Substitutions in a helical minibinder against an ABM domain-containing protein

The binder covers a patch of an ABM domain-containing protein where a loop bearing phenylalanine, proline and serine lies beside helical and strand residues. This surface offers nonpolar side chains for packing and backbone groups for hydrogen bonding. All structures and outcomes described here are computer predictions of binding, and none has been measured.

Target sequence: MLSLYVRFKLFPSTKALFVPHLAELMKTMAEEPTFVSAVLSEDCADADELVLFEVWNGSQEEWLSEQPQKPYRATYNDATKNFVADKEVRFLASIVVQN

Starting minibinder, 94 residues: SEEESEEAESELQRLYASVLNRVNAEKGDVEVDEDDVDFESVDEDDIVEALAYLIEEGEVEEFKRMLGLLQEYLEKETIVDILERADEILERNQ

Co-folded model of the target and the binder:
């Protein structure tokens, strides 16, 4: 199982413009056969810092071979890239899963 | 590329002059010719006013475009400071 940690630092005044696009991306991602779950959160200490935590079936290699080229991701990126001051992505392989 | 940077700078200059003229018209100030606007001499305070205007007027696409263009020429920390100052102006006007 694969997890993604995606951190966004937004420019001031952009959050209300950014979040609806990311929510729509999340809705579309949820239709993917390999999708498991996602949670969008804000940092409790900095409301302009958002974290999207995603869980997928498969490997990092499979994800990278398939997901970046999806047309709906390009639409999302074009709509949102100017609002993001910094972005960090980490790919995490599961060790223990406790439900 | 240098070509993309030159085109982006020219577009930023035109967009900024357009916004500046709308701001000046609301104050009753004299309009400026877009060709007379020199972005290299633009005061950070003027950028703050332009962005505050776009947010206040709900010009989302112009705001998004200007923010993208500014990132070609300004440090991210400077853009953060500019936007914080724009928000302060808008809060005072509420």
């Amino acid at each position: 199982m694969l997890s993604l940690y995606v951190r966004f630092k937004l420019f001031p005044s952009t959050k209300a413009l950014f979040v609806p696009h990311l929510a729509e991306l999340m809705k579309t991602m949820a239709e993917e056969p390999t999708f498991v779950s996602a949670v969008l959160s804000e940092d409790c200490a900095d409301a302009d810092e958002l974290v999207l935590f995603e869980v997928w079936n498969g490997s990092q290699e499979e994800w990278l071979s398939e997901q970046p080229q999806k047309p709906y991701r390009a639409t999302y990126n074009d709509a949102t890239k100017n609002f993001v001051a910094d972005k960090e992505v980490r790919f995490l392989a599961s060790i223990v899963v406790q439900n | 590329s240098e070509e993309e940077s030159e085109e982006a700078e020219s577009e930023l200059q035109r967009l900024y002059a357009s916004v500046l003229n709308r701001v000046n018209a609301e104050k009753g100030d004299v309009e400026v010719d877009e060709d007379d606007v020199d972005f290299e001499s633009v005061d950070e305070d003027d950028i703050v006013e332009a962005l505050a205007y776009l947010i206040e007027e709900g010009e989302v696409e112009e705001f998004k475009r200007m923010l993208g263009l500014l990132q070609e020429y300004l440090e991210k920390e400077t853009i953060v400071d500019i936007l914080e100052r724009a928000d302060e102006i808008l809060e005072r006007n509420q």

The starting design meets the target through its third and fourth helices. Binder L67, Q71, I79, V80 and L83 gather around target F11, while binder V60 and F63 rest on target L17. Binder K64 and Q71 form hydrogen bonds with target N82, binder K76 with the backbone of target A85, and binder D87 with target S13. Substitutions always refer to the binder, and each candidate is made from the running best, initially the starting design.

The first candidate combines V60F, F63L, V80A and D87E, and scores far below the starting design. Originally, V60 touches target L17, F63 touches target T14 and L17, V80 covers target F11 and P12, and D87 bonds to target S13. The candidate cannot be placed reliably. Smaller side chains at 63 and 80 may leave nonpolar surface uncovered, although no substitution is isolated.

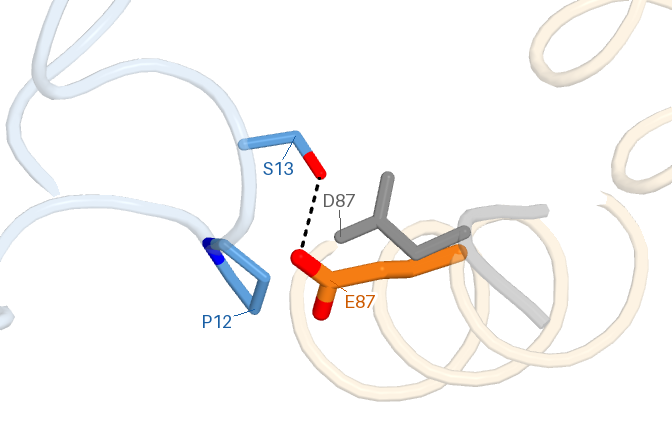
D87E is shown near target P12 and S13, with the old side chain in gray, the new one in orange and target residues in blue. Each close-up shows one of several predicted models, with close polar atoms joined by dashes; the text follows the consensus of the predictions, so the two can differ.

With V60I, F63D and L67W, the next candidate also falls far below the running best, and its position is uncertain. Aspartate puts a charge where F63 meets target T14 and L17, which is probably costly. Tryptophan may crowd the space that L67 fills against target F11, N82 and F83.

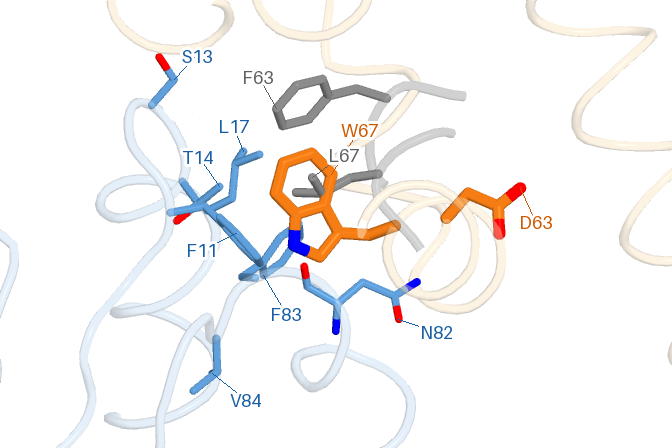
L67W and F63D are overlaid on the earlier pose, near target F11, T14, L17 and F83.

I55V, K64E and I79K together score far below the running best. The binder's I55 only grazes target S13, but K64 lies along target A79 and F83, and I79 contacts target F11. No dependable arrangement emerges, so the charge reversal at 64 and the new charge beside an aromatic ring are only plausible causes.

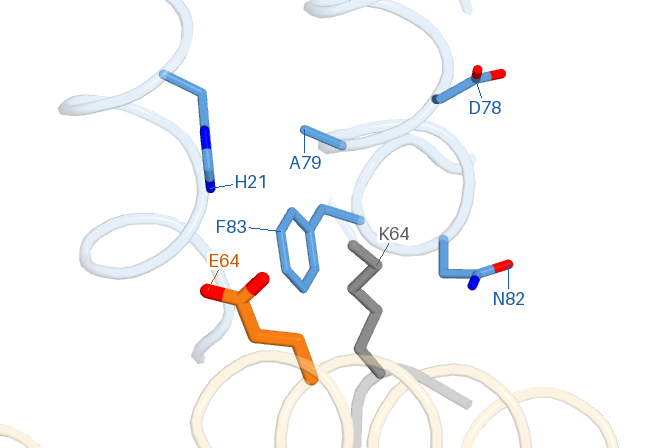
K64E is shown with target A79, N82 and F83.

The pair I47H and V80F scores about level with the running best and is not kept. Binder position 47 makes no persistent contact with either side chain. Phenylalanine at 80 retains valine's contacts with target F11 and P12 and extends to target K9 and A85, yet the wider coverage brings no net gain in this pairing.

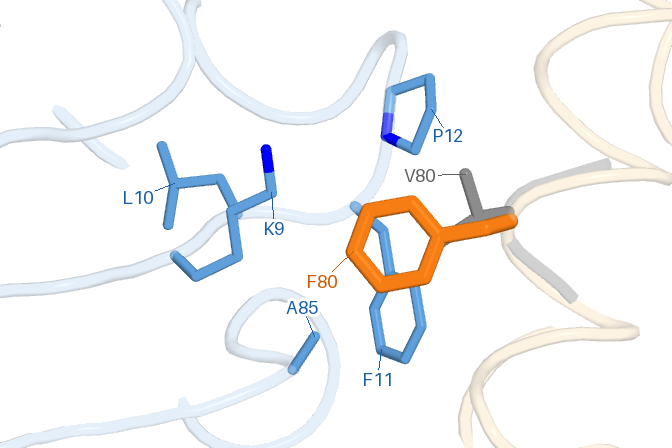
V80F is shown beside target K9, F11, P12 and A85.

A candidate carrying F63Y, L67H, K76Y and L83I lands far below the running best, and it sits differently on the target. Position 63 moves from target T14 and L17 to F11 and P12, and position 67 leaves target F11, N82 and F83 for P12 and S13. Positions 76 and 83 also shift toward target S13. New hydrogen bonds from the tyrosine at 63 and the histidine apparently cannot replace the original packing.

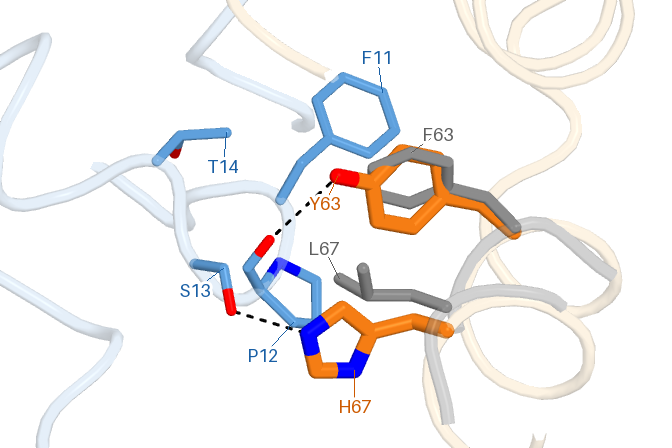
F63Y and L67H appear near target F11, P12, S13 and T14, with the old binder overlaid on the new pose.

L20A, V80F and E84N score above the running best, and all three are carried forward. The ring at 80 again spans target K9, F11, P12 and A85. Asparagine at 84 touches target P12 as glutamate does, and position 20, in the first helix, remains off the interface. Since V80F gives no gain alongside I47H, the accompanying substitutions seem to matter, but the contacts do not show how.

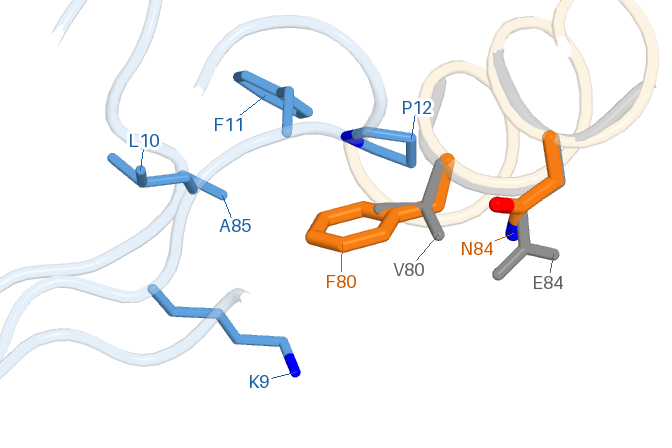
V80F and E84N are shown with target K9, F11, P12 and A85.

Introducing V60I and F80D puts the candidate far below the new running best, with no trustworthy placement. Isoleucine slightly enlarges the side chain facing target L17. Aspartate replaces the ring over target F11 and P12 with a short, charged group, which seems the likelier problem on this nonpolar surface.

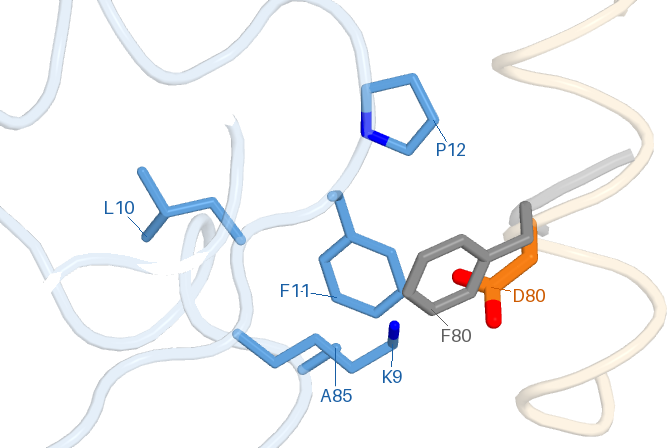
F80D is overlaid on the earlier pose, beside target K9, F11, P12 and A85.

The set F63V, L67I, G68S and D87Q scores far below the running best. Valine at 63 keeps target L17 but loses T14, and isoleucine at 67 exchanges target F83 for N82. Position 68 still only brushes target N82, and Q87 has a backbone hydrogen bond with target S13. Binder K64 and Q71 lose their backbone bonds with target N82. New polar contacts, including a salt bridge from binder K76 to target D86, apparently do not compensate.

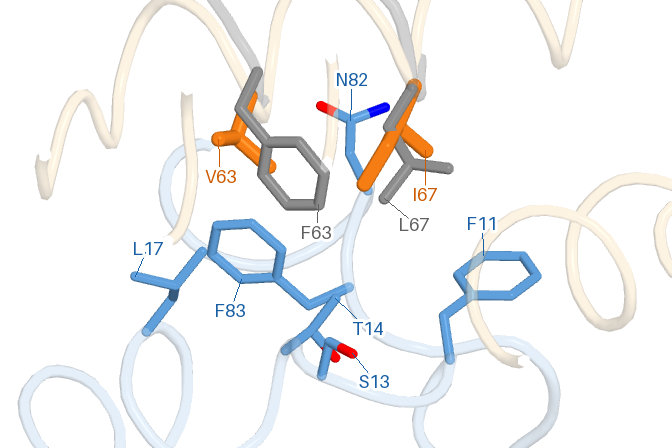
L67I and F63V are shown among target F11, T14, L17, N82 and F83.

F63A, I79V and F80I leave the candidate far below the running best. Each shrinks a nonpolar side chain, at 63 against target T14 and L17, and at 79 and 80 against target F11. The complex is no longer predicted with confidence, which suggests that size and shape matter as well as nonpolar character.

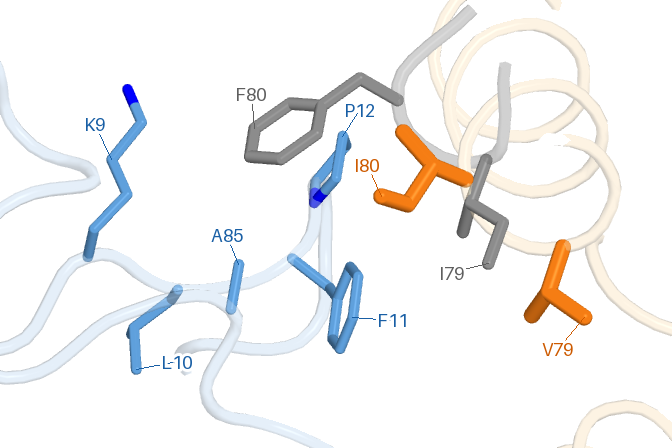
F80I and I79V are shown near target K9, F11, P12 and A85.

With F63L, K64H, Q71L and K76S, the result is far below the running best. Histidine at 64 adds hydrogen bonds along the target backbone, but leucine at 63 leaves target T14 and L17 for F83. Leucine at 71 cannot make glutamine's bond to the backbone of target N82, serine at 76 scarcely reaches target F11 and A85, and binder L67 loses target F11. These losses probably outweigh the local gain.

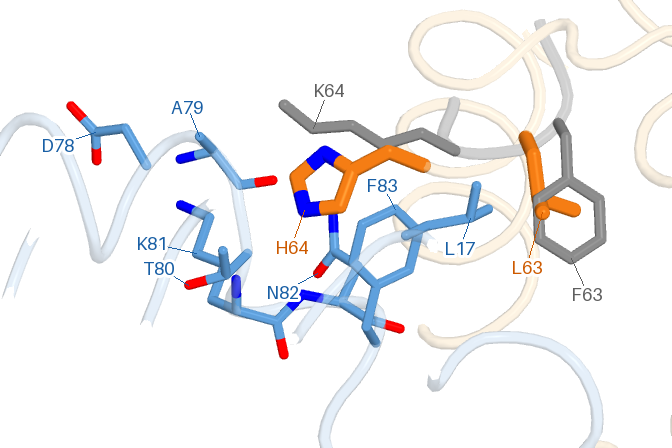
K64H and F63L are shown with target L17, A79, K81, N82 and F83.

The candidate with V60E and K64S scores above the running best and replaces it. Glutamate at 60 still lies against target L17 and adds a hydrogen bond to target H21. Serine at 64 gives up target A79, keeps target F83 and gains a further bond to target N82, while binder F63 now also reaches target F83. Well-placed polar groups may explain the improvement, though neither substitution is tested alone.

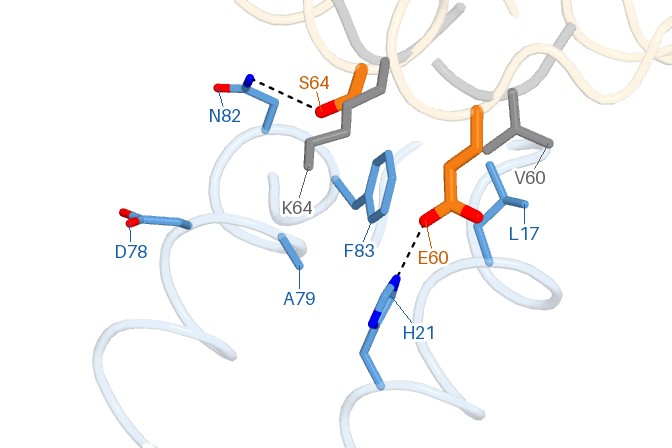
K64S and V60E are shown near target L17, H21, N82 and F83.

E60Y, F63M, S64Y and L67I drop the candidate far below this running best. Tyrosine at 60 loses the bond to target H21, methionine at 63 touches target S13 in place of T14, L17 and F83, and position 67 moves from target F83 to F11. Tyrosine at 64 bonds extensively to the target backbone, but binder Q71 loses its bond to target N82. Again, added contacts at 64 seem unable to offset losses nearby.

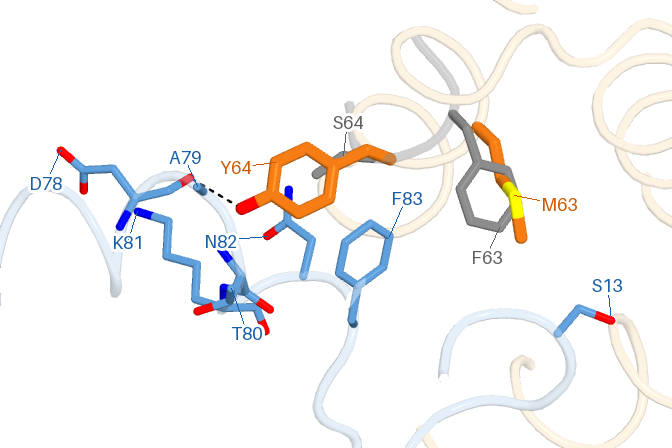
S64Y and F63M are shown with target S13 and the target stretch from D78 to F83.

The combination F63P, L67Q, L83F and D87P scores far below the running best and has no reliable pose. It replaces side chains that contact target L17, F83, F11 and S13, respectively. Proline lacks the backbone amide hydrogen that a helix needs, so both interface helices may be distorted, masking any effect of the other substitutions.

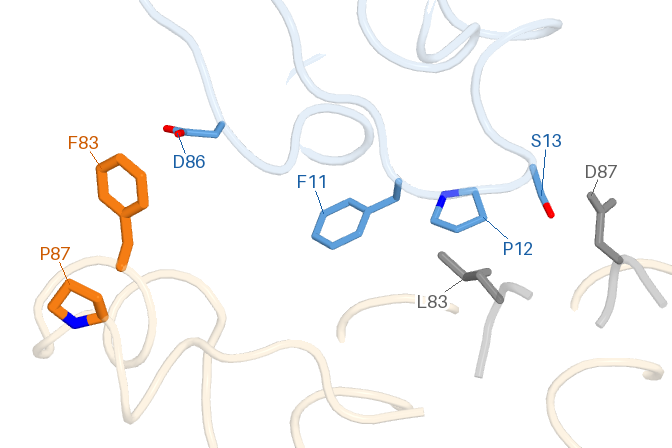
L83F and D87P are overlaid on the earlier pose, near target F11, P12, S13 and D86.

E60T, Q71R and D87E score below the running best. Arginine at 71 bonds to the backbone of target K81 and V84 as well as N82, and glutamate at 87 keeps target S13 while reaching P12. However, threonine at 60 lacks the bond to target H21, binder F63 loses target F83, and binder N84 loses target P12. The longer side chains apparently recover less than is lost.

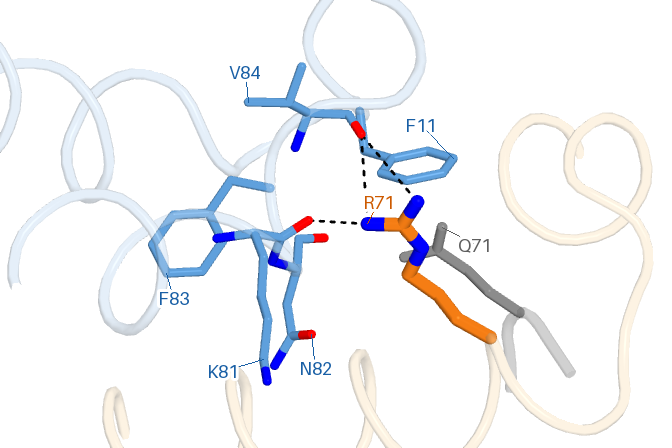
Q71R is shown beside target F11, K81, N82 and V84.

A candidate with S64D, L67S and N84M comes in far below the running best and cannot be positioned with confidence. Beforehand, S64 bonds to target N82, both S64 and L67 touch target F83, and N84 touches target P12. A charge at 64 and a small polar group at 67 may suit the target's aromatic surface poorly.

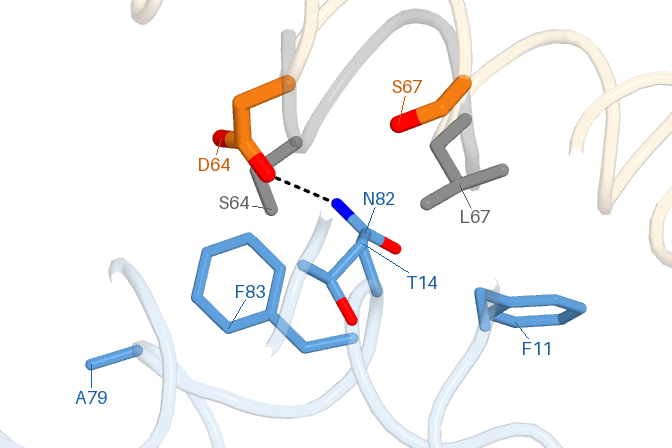
S64D and L67S are shown with target F11, A79, N82 and F83.

L83V and N84L together score far below the running best. Leucine at 84 keeps asparagine's contact with target P12. Valine at 83 also keeps target P12, but loses target F11 and the backbone bond with target S13, and binder F80 slips off target A85. Valine is short and less suited to helices, making it the likelier cause.

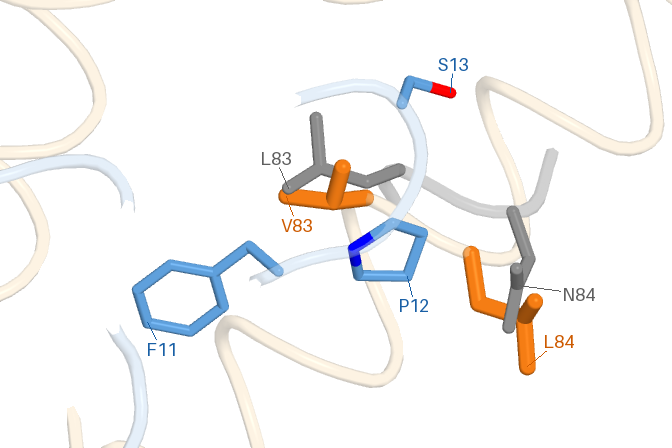
L83V and N84L are shown against target F11, P12 and S13.

With E60D, G68Y, F80M and D87W, the candidate is far below the running best and its placement is unresolved. Aspartate may be too short to reach target H21, and methionine lacks the flat ring that covers target F11 and P12. Bulky rings at 68 and 87 could also crowd target N82 and S13.

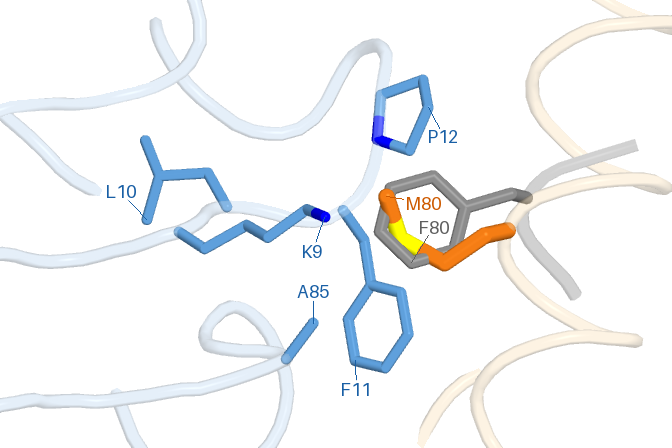
F80M is shown near target K9, F11, P12 and A85.

R65A, G68E, K76F and I79M score far below the running best. Alanine at 65 loses a marginal contact with target N82, glutamate at 68 gains a salt bridge to target K81 and a bond to target N82, and methionine at 79 stays on target F11. Phenylalanine at 76 touches target F11 but cannot make lysine's bond to target A85, and binder Q71 loses its bond to target N82. Losing these links to the target backbone may explain the decline.

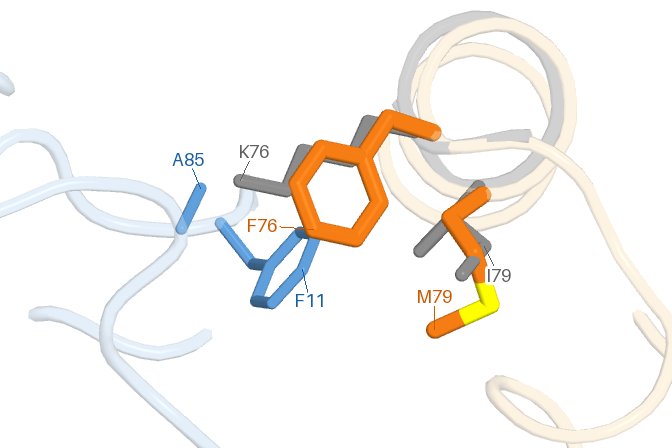
K76F and I79M are shown with target F11 and A85.

R14E, E57K, L83M and A86V score above the running best and are kept. Binder positions 14 and 57 have no lasting target contact before or after, and valine at 86 just reaches target S13. Methionine at 83 preserves the packing against target F11 and P12, while the backbone bond with target S13 passes to binder D87. Binder K76 gains packing on target F11 and A85, and binder N84 leaves target P12. Flexible methionine may help the helix settle, but its contribution is not isolated.

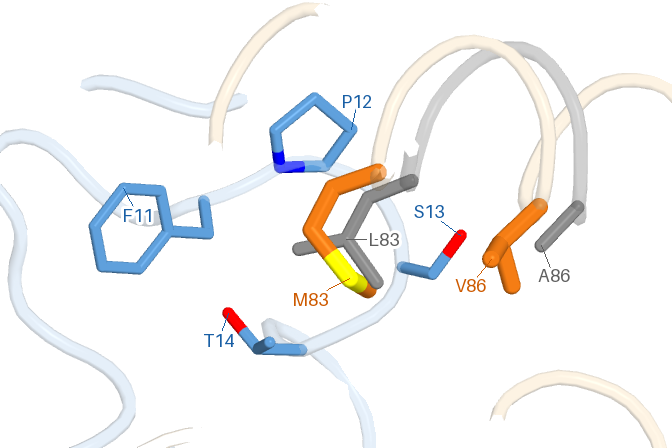
L83M and A86V are shown beside target F11, P12, S13 and T14.

This candidate is the best overall, scoring far above the starting design with a confidently predicted interface. It carries R14E, L20A, E57K, V60E, K64S, V80F, L83M, E84N and A86V.

Final sequence: SEEESEEAESELQELYASVANRVNAEKGDVEVDEDDVDFESVDEDDIVEALAYLIEKGEEEEFSRMLGLLQEYLEKETIFDIMNRVDEILERNQ

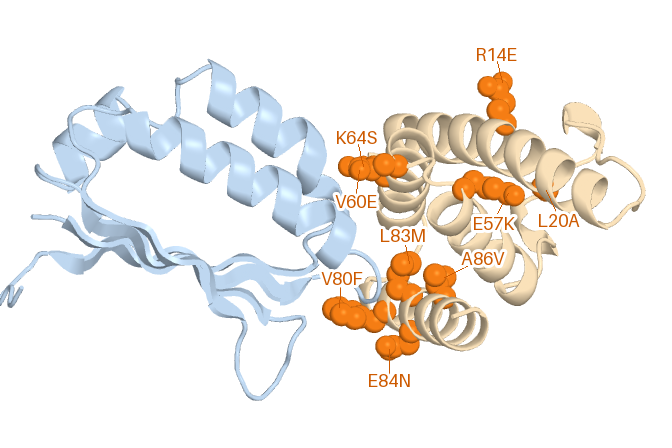
The whole final complex shows the target in pale blue and the binder in pale orange, with side chains that differ from the start as orange spheres.

The predictions favor a binder that covers target F11 and P12 with sizeable nonpolar side chains: isoleucine at 79, phenylalanine at 80 and methionine or leucine at 83. They also favor phenylalanine at 63, against target T14, L17 and F83. Around this core, the preferred polar residues are glutamate at 60 for target H21, serine at 64 and glutamine at 71 for target N82, lysine at 76 for the backbone of target A85, and aspartate at 87 for target S13.

Every candidate that replaces binder F63, L67 or I79 scores far lower, although L67 is not among the final contacts and these substitutions always come with others. On that evidence, the predictions argue against shrinking or charging the nonpolar core, placing proline in the interface helices, and adding peripheral hydrogen bonds at the expense of existing packing and bonds to the target backbone.